Student: The target is a bacterial DUF1971 domain-containing protein.

Target sequence: MTQDLVGCSLPDGLIATGSSPVFERGTLPAALQQEHSLAEGFWAVLHVLAGSVRFEDLQTGEIRRISAPGRQVICPLAPHRLIADGQFRCRIDFFKSPISEPG

Starting nanobody sequence: EVQLVESGGGLVQPGGSLTLSCAASGSTSGINYMAWYRQAPGKKRELVAGINTGGRTKYMDSVKGRFTISRDNAKNSVYLQMNSLRAEDTAVYYCAAYEKFYGGYLNYWGQGTLVTVSS

In silico complex, binder last:
């Protein structure tokens, strides 16, 4: 059973590993709009800076609209996708545990 | 987009062997790590084995010596040879592929293939 994103929180002690550029409807990568998850040992925070975007938790089927100013913590291995059916600006900040490496 | 298709699951007796296969298709040029995970009912999905493009491997402790992961970079495929199977190896096995994405890694999942180890 993968972790439920609704109950997901950002642990203490993670190492910030960088941020995406600001995405808009026309620049949001296709990879984020299909089923995916973060690799084991990696977390992210989706920041909705303007407008709104929908976030689908593919473990539960729950869909949430995240409106600016809003955030969503994303835990490792939790399947999800973004649904871009309106205007928005968002950025993703990435974090890892101190000993994580995917390969 | 990346699509992963697993095959090779089935019913096998304890001590038996199976080979799982996973083929990646679509926009695969950014894939730099592939792995097998498994999930038994009511349990978390857990890493079984992984392999990078250079051939370096990692295994969970309980399968080391029994399972072997390999890959064919030309076919964007990964394989899991499972020997000396035990009842506790019963699970749905998922292929995973990882793509670097800014400060993190995205992973994509296949649909899963069921392995049942039962006498």
């Amino acid at each position: 059973m993968t972790q439920d994103l609704v109950g997901c929180s950002l642990p203490d002690g993670l190492i910030a590993t960088g941020s995406s550029p600001v995405f808009e409807r026309g620049t949001l990568p296709a990879a984020l709009q299909q089923e995916h998850s973060l690799a084991e040992g990696f977390w992210a925070v989706l920041h909705v800076l303007a407008g709104s975007v929908r976030f689908e938790d593919l473990q539960t089927g729950e869909i949430r609209r995240i409106s600016a100013p809003g955030r969503q913590v994303i835990c490792p291995l939790a399947p999800h996708r973004l649904i871009a059916d309106g205007q928005f600006r968002c950025r993703i900040d990435f974090f890892k545990s101190p000993i994580s490496e995917p390969g | 987009e990346v699509q992963l298709v697993e095959s090779g699951g089935g019913l096998v007796q304890p001590g038996g062997s199976l080979t799982l296969s996973c083929a990646a298709s679509g926009s695969t040029s950014g894939i730099n790590y592939m792995a097998w995970y498994r999930q038994a009912p009511g349990k978390k999905r857990e890493l079984v084995a992984g392999i990078n493009t250079g051939g370096r491997t990692k295994y969970m402790d309980s399968v080391k010596g029994r399972f072997t992961i390999s890959r064919d970079n030309a076919k964007n495929s990964v394989y899991l040879q499972m020997n000396s199977l035990r009842a506790e190896d019963t699970a749905v096995y998922y292929c995973a592929a990882y793509e670097k994405f800014y400060g993190g890694y995205l992973n994509y999942w296949g649909q899963g293939t069921l392995v049942t180890v039962s006498s």

All structures and binding effects discussed here are computed, not measured.

The first swap is Y98E, numbering sequentially along each chain. The binder's Tyr98, in CDR3, rests against target Ala39 and Pro102. Should we expect an improvement?

Tutor: Yes, improvement is predicted, and Y98E enters the working design. Glu98 keeps the Ala39 contact and hydrogen-bonds to the backbone of target Gly103. That bond may outweigh losing the Pro102 contact and one hydrogen bond between binder Asn107 and target Ser37.

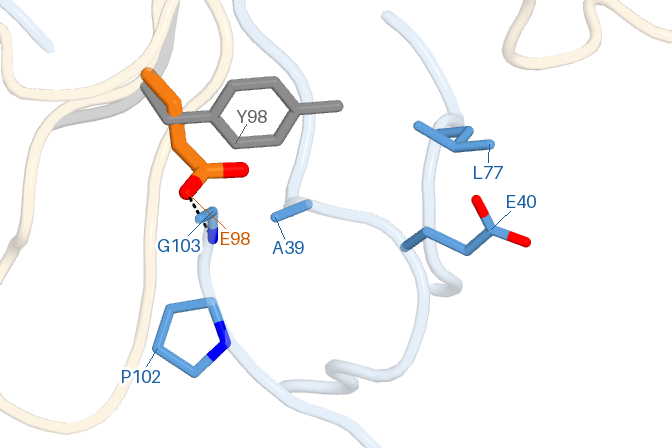
Y98E, with the old side chain gray, the new one orange, and target Ala39, Pro102 and Gly103 blue. Here and below, any dashes link polar atoms that lie close in one sampled model; the text goes by what most predictions agree on, which may be fewer bonds.

Student: In CDR3, Phe101 nestles against target Phe23, Pro29, Leu32 and Phe94, while Leu106 meets target His36. Would F101G with L106H loosen the hold?

Tutor: Yes, the predicted hold loosens greatly. Gly101 has no stable contact and His106 only grazes the target. New framework contacts, including a salt bridge from binder Arg45 to target Glu35, apparently cannot replace the lost hydrophobic packing.

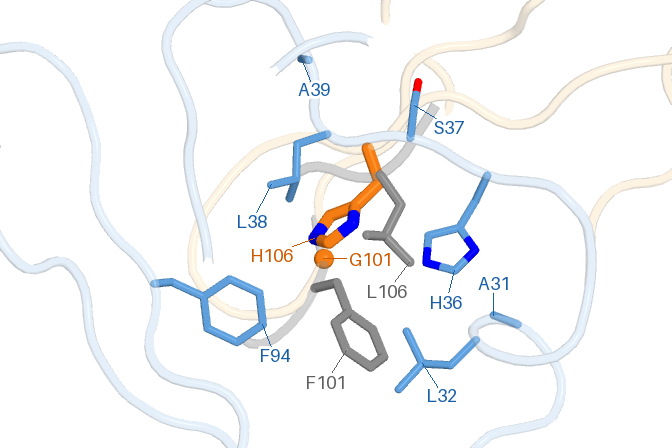
F101G and L106H with target Leu32, His36 and Phe94.

Student: The next round pairs Y102Q with Y108L, both in CDR3. Tyr102 lies against target Ser20, Pro21, Phe23 and Phe94, and Tyr108 against target Ala31, Gln34 and His36. Would binding suffer?

Tutor: Yes, predicted binding suffers badly. Gln102 keeps only Ser20 and Phe94, and Leu108 merely brushes the target. Binder Arg45 and Trp109 gain contacts around target Glu35 and His36, but losing two broad rings likely costs more. The two swaps' shares cannot be separated.

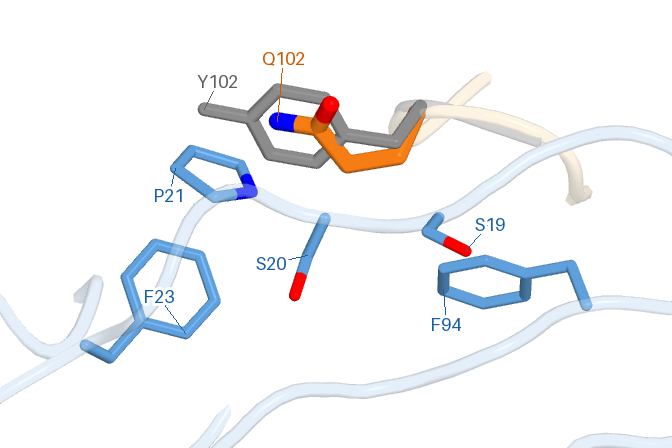
Y102Q with target Ser20, Pro21, Phe23 and Phe94.

Student: Then comes F101G alone, removing the binder ring from the target's hydrophobic patch of Phe23, Pro29, Leu32 and Phe94. Does this variant bind more tightly or more loosely than the working design?

Tutor: Far more loosely, by prediction, so this swap does harm even without L106H. The binder cannot be placed reliably, leaving no new contacts to describe. Glycine probably leaves the patch uncovered and makes the loop floppier.

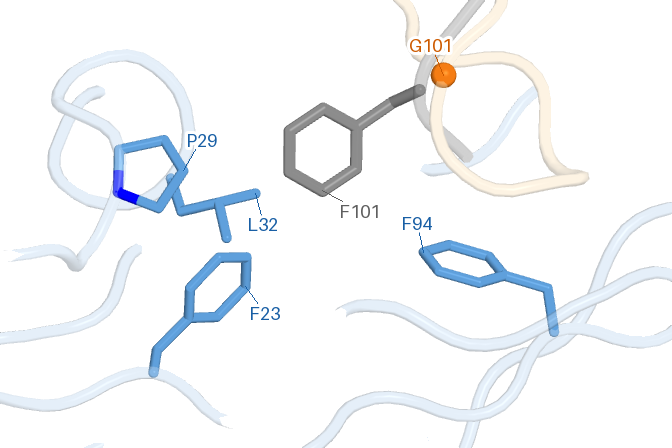
F101G with target Phe23, Pro29, Leu32 and Phe94.

Student: The binder's Tyr33, in CDR1, touches target Gly103, and binder Phe101 covers that same patch. Is the effect of Y33R with F101I on affinity positive, negative or null?

Tutor: The predicted effect is negative. Arg33 hardly reaches target Gly103, and Ile101 only skims target Leu32 and Phe94. Hydrophobicity without a ring's reach may be insufficient, although Y33R could contribute.

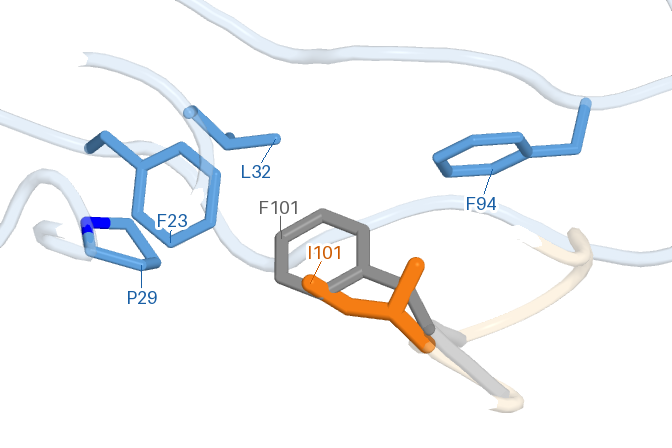
F101I with target Phe23, Pro29, Leu32 and Phe94.

Student: Asn107 in CDR3 pairs backbones with target Ser37 and touches target Ala39. Does N107I bind less or more avidly?

Tutor: More avidly, in the prediction, and it joins Y98E in the working design. Ile107 keeps the backbone bond and lies along target Ser37, Leu38 and Ala39. A beta-branched, nonpolar side chain plausibly suits this strand-like pairing while burying more surface.

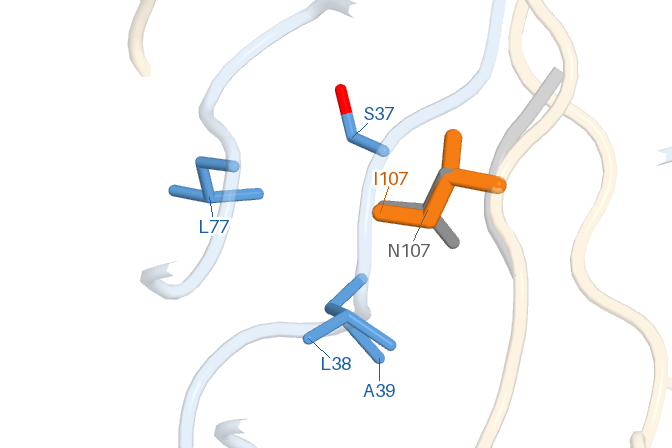
N107I with target Ser37, Leu38 and Ala39.

Student: Y102R replaces the binder ring that meets target Ser20, Pro21, Phe23 and Phe94. Should we expect an improvement?

Tutor: No, expect a decline. Arg102 keeps Ser20, Pro21 and Phe94, but both it and binder Phe101 lose target Phe23. The two binder rings seem to work together there.

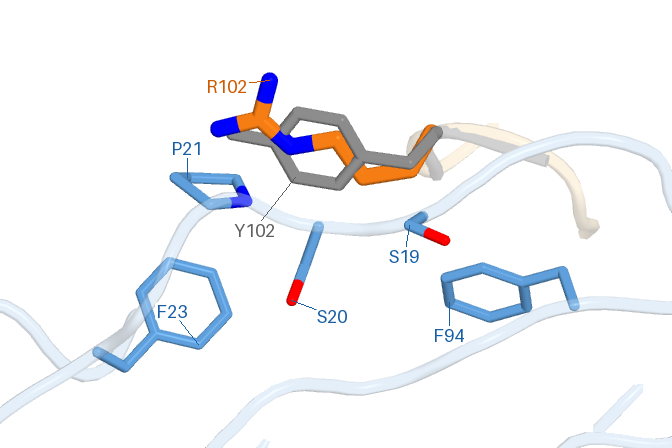
Y102R with target Ser20, Pro21, Phe23 and Phe94.

Student: Gly104 in CDR3 lightly touches target Phe42 and Phe94. Would G104F loosen the hold?

Tutor: Yes, the modelled hold loosens sharply. Phe104 gains packing against target Leu38, Phe42 and Phe94, but binder Phe101 loses Phe23 and Phe94, and binder Tyr102 loses Ser20. The added bulk probably displaces those rings.

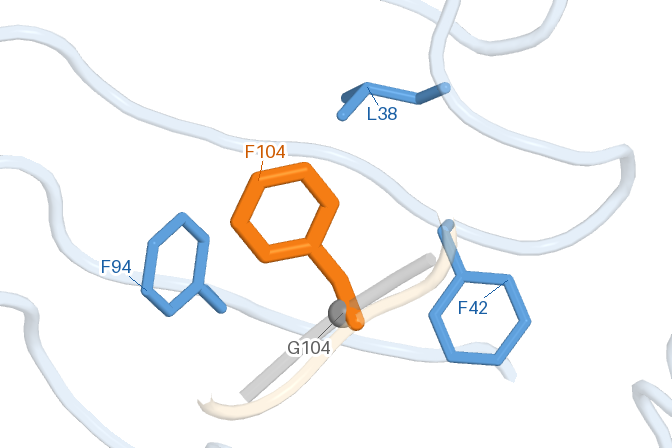
G104F with target Leu38, Phe42 and Phe94.

Student: This round pairs F101V, at the target's Phe23 patch, with Y108L, beside target Ala31, Gln34 and His36. Would binding suffer?

Tutor: Yes, predicted binding suffers severely. Val101 retains only target Phe94, and Leu108 makes just glancing contact. Both may be too small to replace rings, but neither is isolated here.

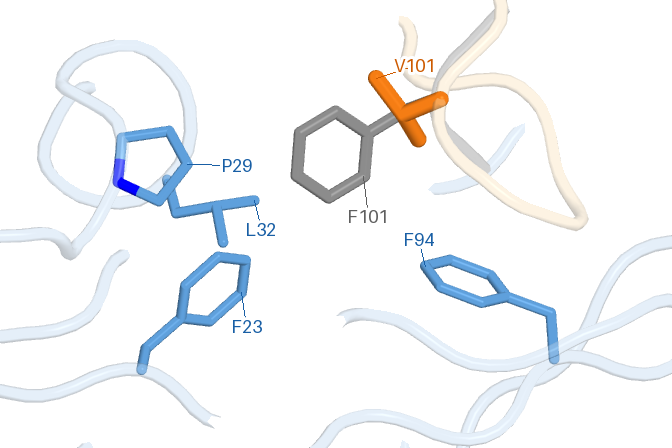
F101V with target Phe23, Pro29, Leu32 and Phe94.

Student: Y102G removes the binder side chain from target Ser20, Pro21, Phe23 and Phe94. Is binding tighter or looser?

Tutor: Looser, by prediction. Gly102 scarcely reaches Phe94, and binder Phe101 again loses Phe23, which fits the idea that tyrosine helps seat its neighbor.

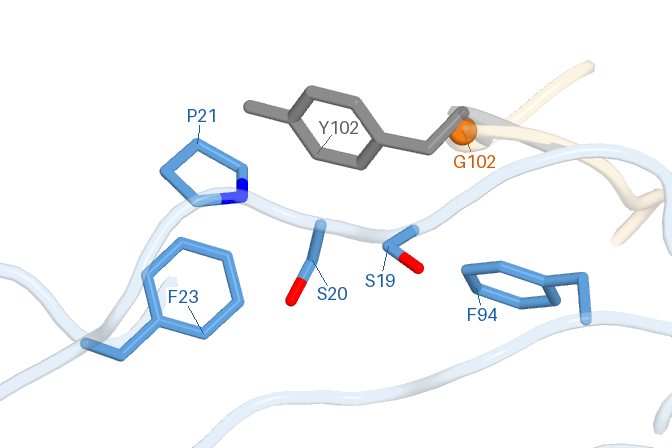
Y102G with target Ser20, Pro21, Phe23 and Phe94.

Student: The binder's own Gly103, in CDR3, hydrogen-bonds through its backbone to target Thr17. Is the effect of G103L on affinity positive, negative or null?

Tutor: The computed effect is negative. Leu103 keeps that bond and adds contacts with target Thr17, Gly18 and Phe94, yet binder Phe101 loses Phe23. A side chain here may distort the loop.

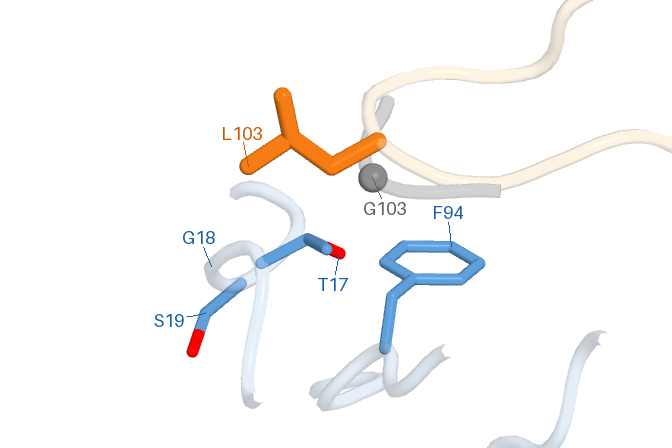
G103L with target Thr17, Gly18 and Phe94.

Student: Binder Leu106 leans on target His36. Does L106T bind less or more avidly?

Tutor: Less avidly, in the prediction. Thr106 still meets His36, and binder Lys58 gains a hydrogen bond to the backbone of target Gly103, so the contacts do not explain the decline.

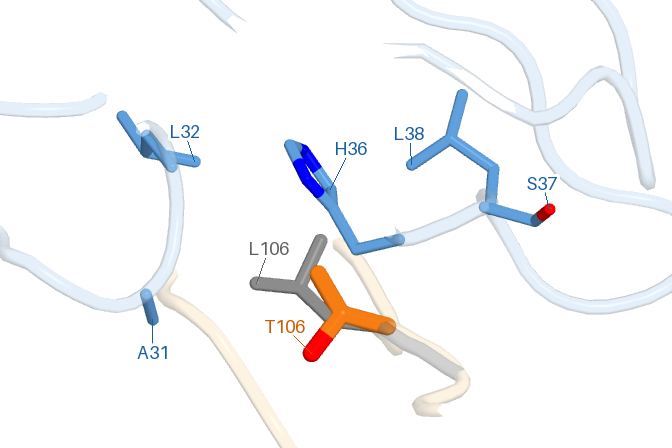
L106T with target Leu32, His36 and Leu38.

Student: Binder Ile107 lies along target Ser37 to Ala39, and binder Tyr108 meets target Ala31, Gln34 and His36. Should we expect I107Q with Y108W to improve things?

Tutor: No, expect a large decline. Gln107 keeps the backbone bond but packs only against Ala39, while Trp108 makes faint contact. Both losses may matter, and a larger ring does not guarantee a fit.

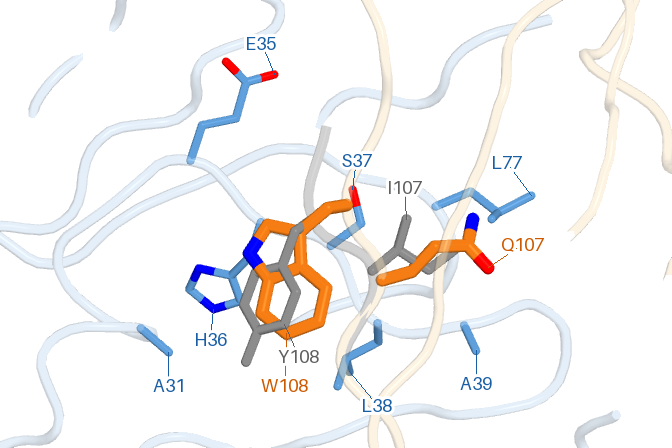
I107Q and Y108W with target Ala31, His36, Ser37 and Ala39.

Student: Binder Tyr33 now has no lasting contact with the target. Tyr105, in CDR3, pairs backbones with target Ala39 and touches target Phe42. Would Y33I with Y105Q loosen the hold?

Tutor: No, the predicted hold tightens, and both swaps enter the working design. Ile33 reaches target Gly103, while Gln105 keeps the old contacts and adds packing against Ala39. Either gain could be responsible.

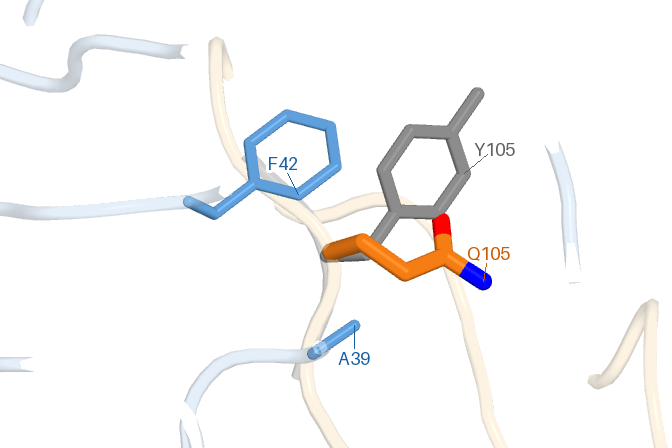
Y105Q with target Ala39 and Phe42.

Student: Binder Gly104 grazes target Phe42 and Phe94, and binder Gln105 meets Ala39 and Phe42. With G104W and Q105M, would binding suffer?

Tutor: Yes, predicted binding suffers greatly. Trp104 reaches target Leu32, Leu38, Ala44, Ile92 and Phe94, and Met105 keeps the backbone bond but loses packing against Ala39. Binder Phe101 and Tyr102 shed the same contacts as with G104F, suggesting crowding again.

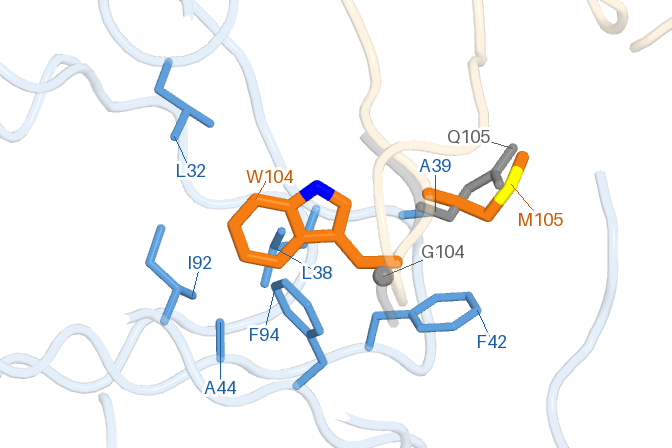
G104W and Q105M with target Leu38, Ala39, Phe42 and Phe94.

Student: G103I replaces the binder glycine bonded to target Thr17. Is binding tighter or looser?

Tutor: Much looser, by prediction. Ile103 touches target Thr17, Gly18 and Phe94 but loses the hydrogen bond. Binder Ile33, Phe101 and Tyr102 lose target Gly103, Phe23 and Phe94, respectively. Branching near the backbone probably strains the loop more than leucine does.

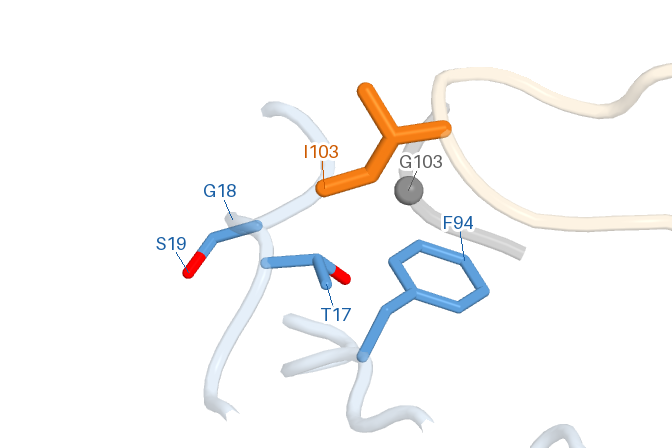
G103I with target Thr17, Gly18 and Phe94.

Student: Which design comes out best?

Tutor: The one carrying Y33I, Y98E, Y105Q and N107I, predicted to bind far better than the start, with a confidently modelled interface.

Final sequence: EVQLVESGGGLVQPGGSLTLSCAASGSTSGINIMAWYRQAPGKKRELVAGINTGGRTKYMDSVKGRFTISRDNAKNSVYLQMNSLRAEDTAVYYCAAEEKFYGGQLIYWGQGTLVTVSS

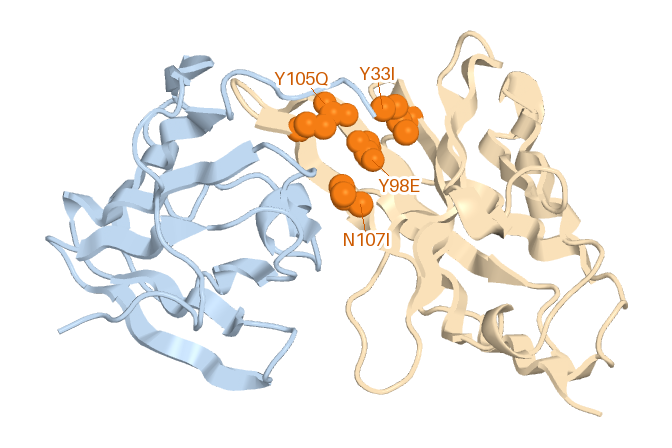
The final complex, with the target pale blue, the binder pale orange and the changed side chains as orange spheres.

Student: What does this target want from a binder?

Tutor: The predictions favor an interface carried by CDR3. Binder Phe101 and Tyr102 supply aromatic rings around target Phe23 and Phe94. Binder positions 103 and 104 do best as glycine, probably because larger residues gain contacts at those rings' expense.

Along target His36 to Ala39, the predictions favor backbone pairing from binder positions 105 and 107, leucine at 106 and isoleucine at 107. They also favor glutamate at 98, and Ile33 and Gln105 as a pair. Binder Tyr108 looks worth keeping, though it is never changed alone. Avoid removing the rings at 101 and 102 or putting bulky side chains in place of the glycines that follow them.